Side-chain swaps in a minibinder against a bacterial MarR-type protein

A lone tyrosine stands out in the binding site on this bacterial HTH marR-type domain-containing protein, set on a helix among hydrophobic side chains and several glutamates. The binder is a 77-residue minibinder that faces the site with its second and third helices. All structures and binding effects described here are predicted by computation, and none is measured in a laboratory.

Target sequence: MSSKQDPPIDYRALAEFRYQIRRFLRFSEQVAREASLEPQHYQLLLALKGLPEGRKATITELAERLQIQHHSAVELINRLVERDLVSKQRDMLDQRQVILSLTPRGEEVLQTLAAYHRAELQIIGPALVAALKAILTDSALATTLQESESHHKNMDQEDQVVQEDK

Starting binder sequence: MIEEVKKQLKEIKKKLKELKEAGFSEDIIALFEAFIRTVKKNLKALESGSSDDADYYLEKARRAYIYFMAAYEAVMQ

Predicted structure:
């Protein structure tokens, strides 16, 4: 009979996930406005502070982390420099390249805004997690991915050869 | 309840004074003041309002208090 192939789409879970994301983004916009900042200002400060170890804090790297075009990152960074939240320095090894860092004032602003965002995520997070869990487990694709993970999990040479062919 | 919100408002007003004495910039103080204003506004609505909206005003005040305290603890470590 059934829905082994695919159950009906869970529109409520998709709608709930979208709704909670929208609530979080609206919160982030409102909090940034109280600091006289745009939401992308917070996102850049956070990306700069949270840059993976070994990555240089270049304009190109931050544009990638924010998923924006390079020229948009330049404009955003320049506004943060004007507000004394970020500073630019030339790379000692490659003077064509600019390295970014948080100023002490930028560290304080980021710490305060991040605490607000963490608190909001603790409030809305359970609903986000529940919706995402429902989405990730409700289709034949999810079942196939789960079974593949079980076979990949360990042990045998044959399984490793099969995994390499993926 | 209204009395819990009044207690919370007194607490965050005192903590704002501590933040000012610690020398945080006006930008940072303004962020904390915004949440105090939110608590005050919703407390006033609770004191003068219909019980029909009480849960809404209580939740708004509670959230503002939580945000204030989360940031206070983060910056005052």
């Amino acid at each position: 009979m059934s829905s082994k192939q695919d159950p009906p789409i869970d529109y409520r879970a998709l709608a709930e996930f979208r709704y909670q994301i929208r609530r979080f983004l609206r919160f982030s916009e409102q909090v940034a406005r109280e600091a006289s900042l745009e939401p992308q200002h917070y996102q850049l400060l956070l990306a700069l502070k949270g840059l993976p170890e070994g990555r240089k804090a270049t304009i190109t790297e931050l544009a990638e982390r924010l998923q924006i075009q390079h020229h948009s990152a330049v404009e955003l960074i320049n506004r943060l420099v004007e507000r004394d939240l970020v500073s630019k320095q030339r790379d000692m090894l490659d003077q064509r390249q600019v390295i970014l860092s948080l100023t002490p004032r930028g560290e304080e602003v980021l710490q305060t805004l991040a605490a607000y965002h963490r608190a909001e995520l603790q409030i809305i997070g359970p609903a986000l997690v529940a919706a995402l869990k429902a989405i990730l487990t409700d289709s034949a694709l999810a079942t196939t991915l789960q079974e593949s993970e079980s076979h990949h999990k360990n042990m045998d040479q044959e399984d490793q050869v099969v995994q390499e062919d993926k | 309840m209204i009395e819990e919100v009044k207690k919370q408002l007194k607490e965050i007003k005192k903590k704002l004074k501590e933040l000012k004495e610690a020398g945080f910039s006006e930008d940072i103080i303004a962020l904390f003041e915004a949440f105090i204003r939110t608590v005050k506004k919703n407390l006033k609505a609770l004191e003068s309002g219909s019980s029909d909206d009480a849960d809404y005003y209580l939740e708004k005040a509670r959230r503002a208090y939580i945000y204030f305290m989360a940031a206070y603890e983060a910056v005052m470590q």

Each mutant is made from, and compared with, the best design so far, called the reference. The starting binder is the first reference, and every swap is in the binder.

R63L replaces a helix 3 arginine that forms a salt bridge with target E120, lies against I123 and sits near the like charge of R23. Predicted binding is essentially unchanged, and the reference stays. Leucine keeps only the I123 contact, so losing the salt bridge may be offset by relief from repulsion.

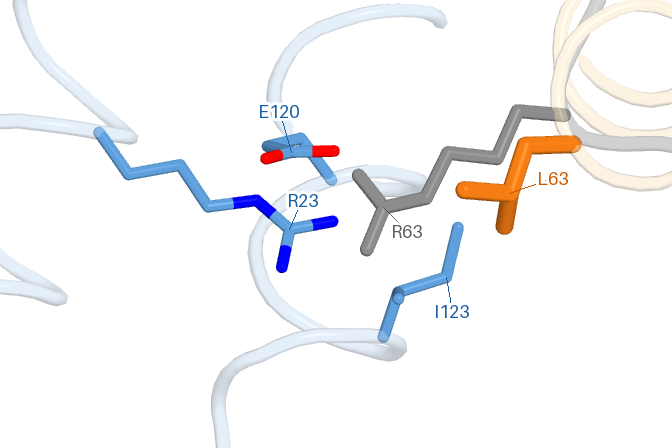
R63L beside target R23, E120 and I123, with the old side chain in gray, the new one in orange and target residues in blue. These views use one predicted model apiece and draw its polar contacts as dashes; the text goes by what most predictions agree on, which may be fewer bonds.

Y67R changes a helix 3 tyrosine that touches target F27, Y116, A119, E120 and I123 and hydrogen bonds to E120. The swap reduces predicted binding and is dropped. The mutant cannot be placed reliably on the target; arginine is probably a poor substitute for a ring spanning so much nonpolar surface.

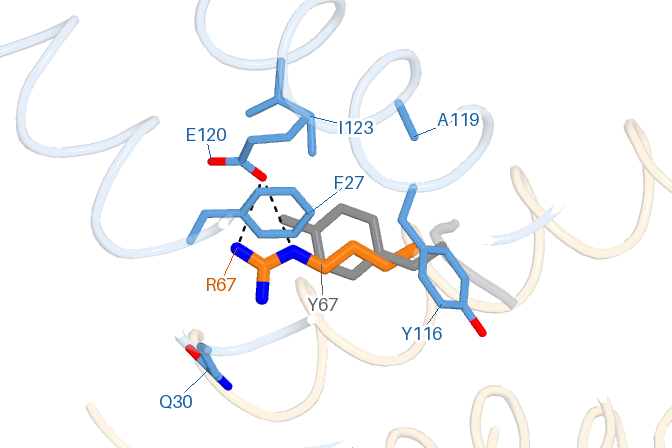
Y67R among target F27, Y116, A119, E120 and I123.

I28Y/R63H alters a helix 2 isoleucine resting on target E108 and V109, along with the arginine beside E120. Predicted binding is reduced, and neither swap is kept. No dependable pose emerges. The earlier tolerance of leucine at 63 casts suspicion on the bulky tyrosine, but the two effects are not separated.

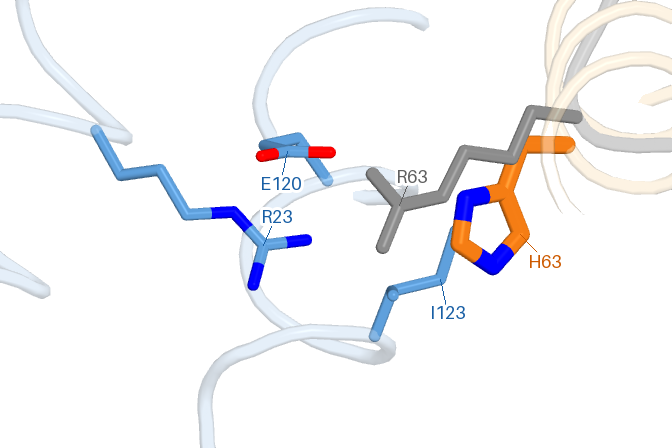
R63H near target R23, E120 and I123.

F32Q replaces a helix 2 phenylalanine that lies against target T112. Predicted binding is greatly improved, and this mutant becomes the reference. Glutamine hydrogen bonds to target Y116, while binder D27 gains a salt bridge with target R83 and contact with V109, and binder A71 reaches target T112. A slimmer, polar side chain likely gives the tyrosine a partner and lets the helices settle closer.

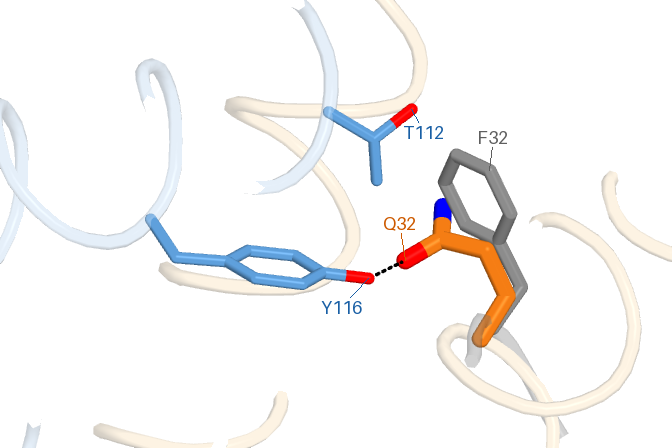
F32Q with target T112 and Y116.

A30H/A71Q changes two alanines: position 30 in helix 2 has no stable target contact, and position 71 in helix 3 touches target T112 and Y116. Predicted binding is greatly reduced, so the reference stands. The histidine only grazes target E34, and the glutamine retains both neighbors. Elsewhere, binder S25 and I66 gain contacts, but D27 loses target R83 and L31 loses target T112 and L113. Extra bulk at 71 may shift the binder, although the histidine could contribute.

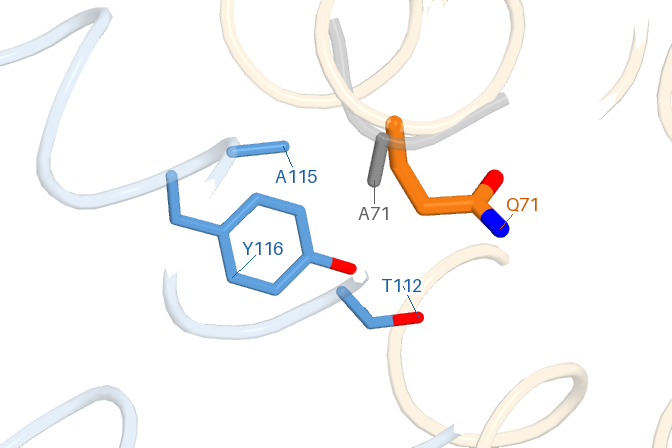
A71Q alongside target T112, A115 and Y116.

In A70L/V75A, both swaps fall on helix 3, where the alanine meets target A115 and the valine meets Q111. The pair greatly reduces predicted binding and is set aside. Without a trustworthy model of the complex, the cause is uncertain: leucine may crowd A115, alanine may give up useful packing, or both.

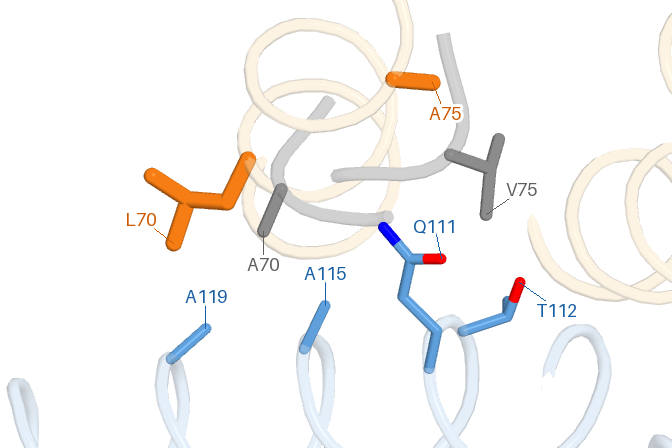
A70L and V75A facing target Q111, T112, A115 and A119.

F35Q/V75L replaces a helix 2 phenylalanine touching target Y116 and the valine next to Q111. Predicted binding is improved, and both swaps enter the reference. Glutamine stays against Y116 and adds a hydrogen bond to target E34, while leucine contacts target E108. Binder L31 also gains a backbone hydrogen bond to target Y116. The added polar bonds plausibly help, but neither swap can be credited alone.

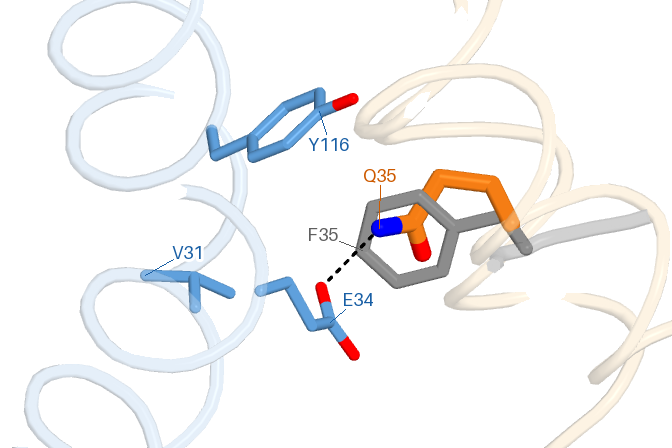
F35Q next to target V31, E34 and Y116.

D27W changes the helix 2 aspartate that forms salt bridges with target R83 and R105 and touches V109. Predicted binding is reduced, and aspartate is retained. Tryptophan lies across target R83, L85, R105 and V109, but this broader packing apparently does not repay the loss of a negative charge between two arginines.

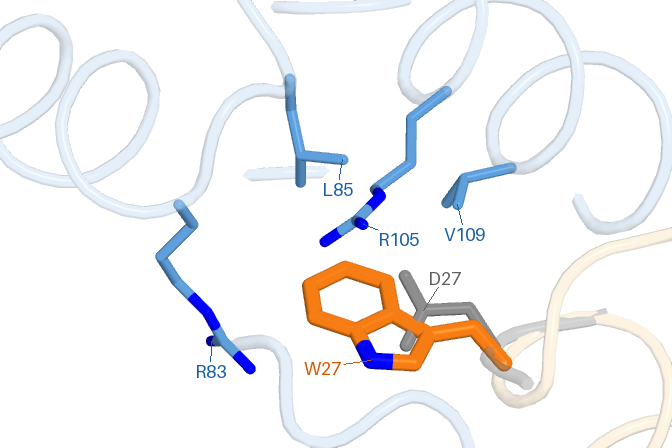
D27W among target R83, L85, R105 and V109.

I28V/Q35K alters the isoleucine on target E108 and V109 and the glutamine that bonds to E34 and touches Y116. Together they improve predicted binding, giving a new reference. Valine keeps only the E108 contact, and lysine forms a salt bridge with E34 while remaining against Y116. Binder S25 gains hydrogen bonds to target E108, and binder L75 meets target Q111. Charge pairing and a closer approach of the binder loop are both plausible causes.

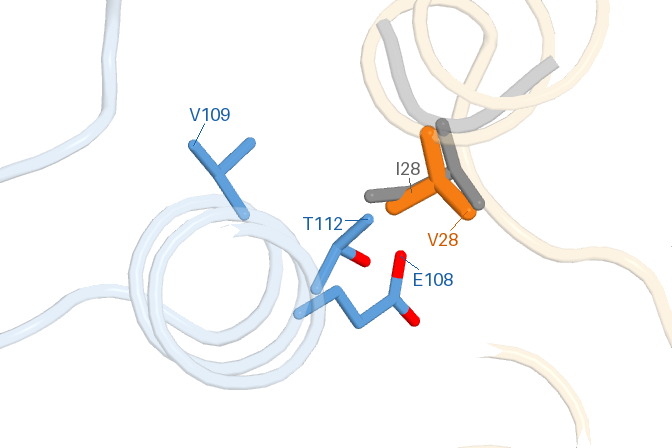
I28V with target E108, V109 and T112.

F24Y/A71K changes a loop phenylalanine touching target E108 and the alanine against T112 and Y116. Predicted binding is greatly reduced, and the mutant is discarded. The binder adopts a different pose, in which the tyrosine has no lasting contact and the lysine touches target E34. As with glutamine, a long side chain at 71 may not fit the original arrangement, though neither is tested alone.

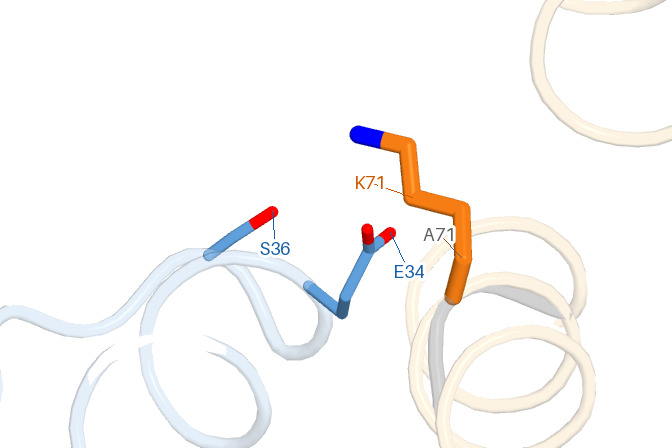
A71K near target E34 and S36, with the old binder laid onto the new pose.

A74V replaces a helix 3 alanine that touches target Q111 and makes a backbone hydrogen bond to it. Predicted binding is about unchanged, so alanine stays. Valine still contacts Q111, but the hydrogen bond disappears, as does the contact from binder L75. These interactions seem minor or replaceable.

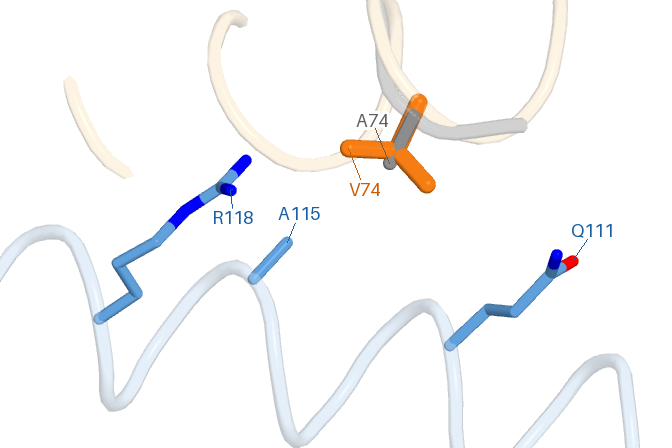
A74V beside target Q111, A115 and R118.

R63Y swaps the arginine that pairs with target E120, rests on I123 and lies near R23. It leaves predicted binding practically unchanged and is not carried forward. Like leucine, tyrosine keeps just the I123 contact, again suggesting that the charge brings little net benefit.

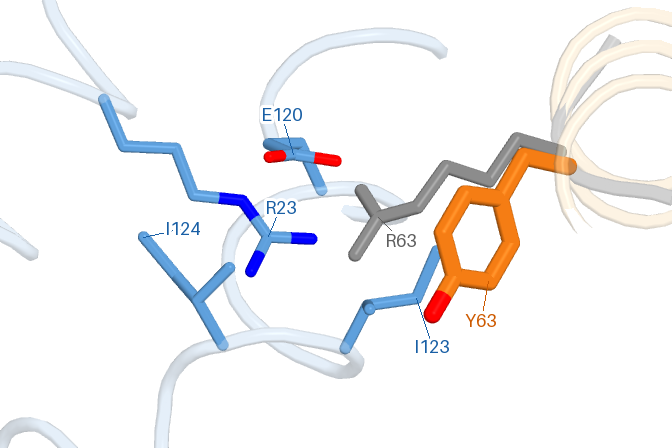
R63Y facing target R23, E120, I123 and I124.

R63V/A70V changes that same arginine and the alanine against target A115. Predicted binding is reduced, and the reference holds. The valines touch target I123 and A115, respectively, so the contacts alone do not explain the result. Because position 63 accepts two other uncharged residues, crowding at 70 is a reasonable inference, although two beta-branched residues could also destabilize the helix.

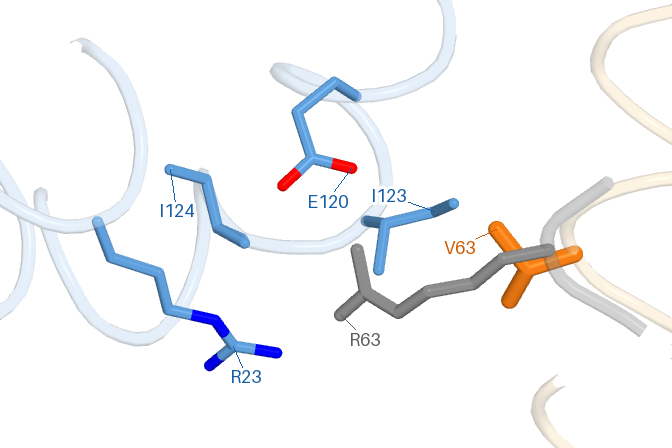
R63V with target R23, E120, I123 and I124.

Q8F/N42A alters residues in helices 1 and 2, neither in steady contact with the target. Predicted binding is essentially unchanged, and the swaps are not kept. The new side chains make no stable contact either, which probably accounts for the result.

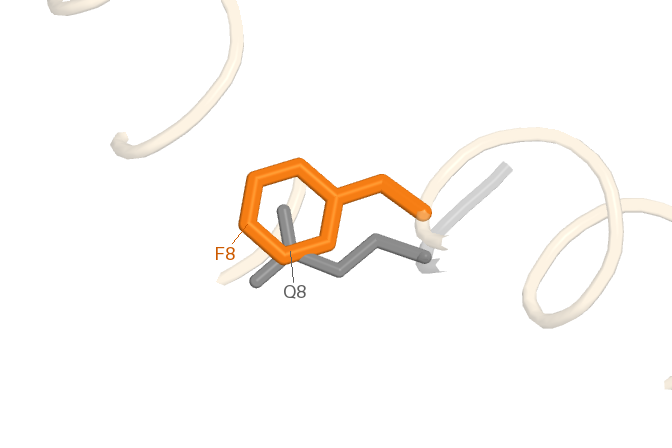
Q8F, with no target residue close enough to be drawn.

V28T/K35W replaces the valine on target E108 and the lysine that pairs with E34 and touches Y116. With both swaps, predicted binding is roughly unchanged, and the reference remains. Threonine touches and hydrogen bonds to E108, tryptophan lies against target V31 and Y116, and binder R37 takes up a salt bridge with target E34. These gains may compensate for the lost lysine.

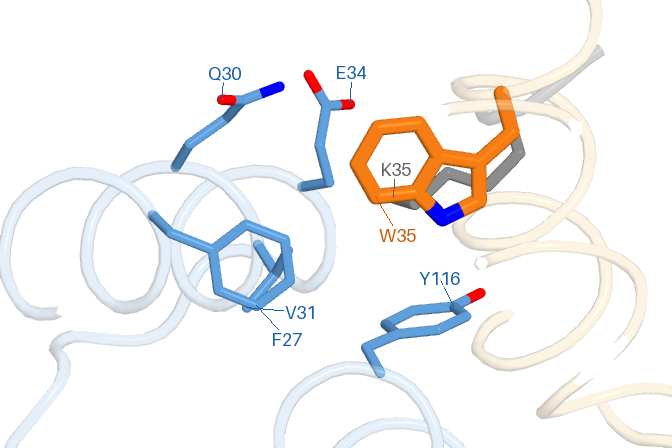
K35W among target F27, V31, E34 and Y116.

The best design overall is the reference established by I28V/Q35K. It differs from the start by I28V/F32Q/F35K/V75L, its predicted binding is greatly improved over the start, and its interface is modelled with confidence.

Final binder sequence: MIEEVKKQLKEIKKKLKELKEAGFSEDVIALQEAKIRTVKKNLKALESGSSDDADYYLEKARRAYIYFMAAYEALMQ

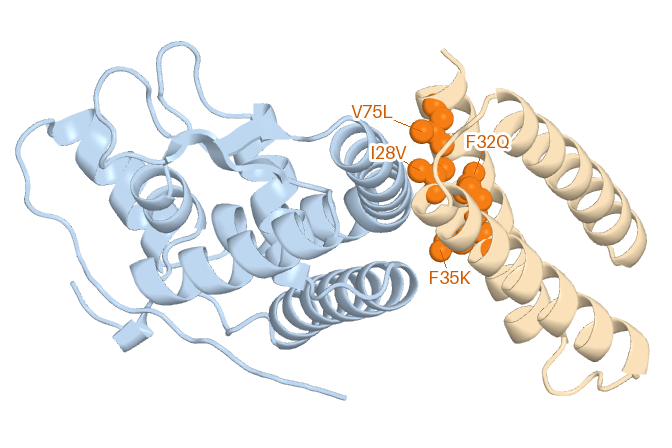
The whole final complex, with the target in pale blue, the binder in pale orange and side chains that differ from the start as orange spheres.

The predictions favor a binder that surrounds target Y116 with both nonpolar packing and polar partners. Binder L31 and Y67 supply broad contact, with the aromatic ring at 67 preferred over arginine. Glutamine at 32, which hydrogen bonds to Y116, gives the one large gain traceable to a single swap. At binder position 27, an acidic side chain suits target R83 and R105. Position 35 touches Y116 in every form tried; lysine also pairs with target E34, but tryptophan does about as well when accompanied by threonine at 28.

The favored designs keep compact residues where the chains appear to approach closely: valine or threonine at binder position 28, and alanine at 70 and 71. These preferences, like that for leucine at 75, rest on paired swaps and are less certain. Position 63 accepts arginine, leucine or tyrosine against target I123, and position 74 accepts alanine or valine. The predictions argue against adding bulk at 28, 70 or 71, trading the charge at 27 for a large aromatic group, or replacing the ring at 67 with a flexible, charged chain.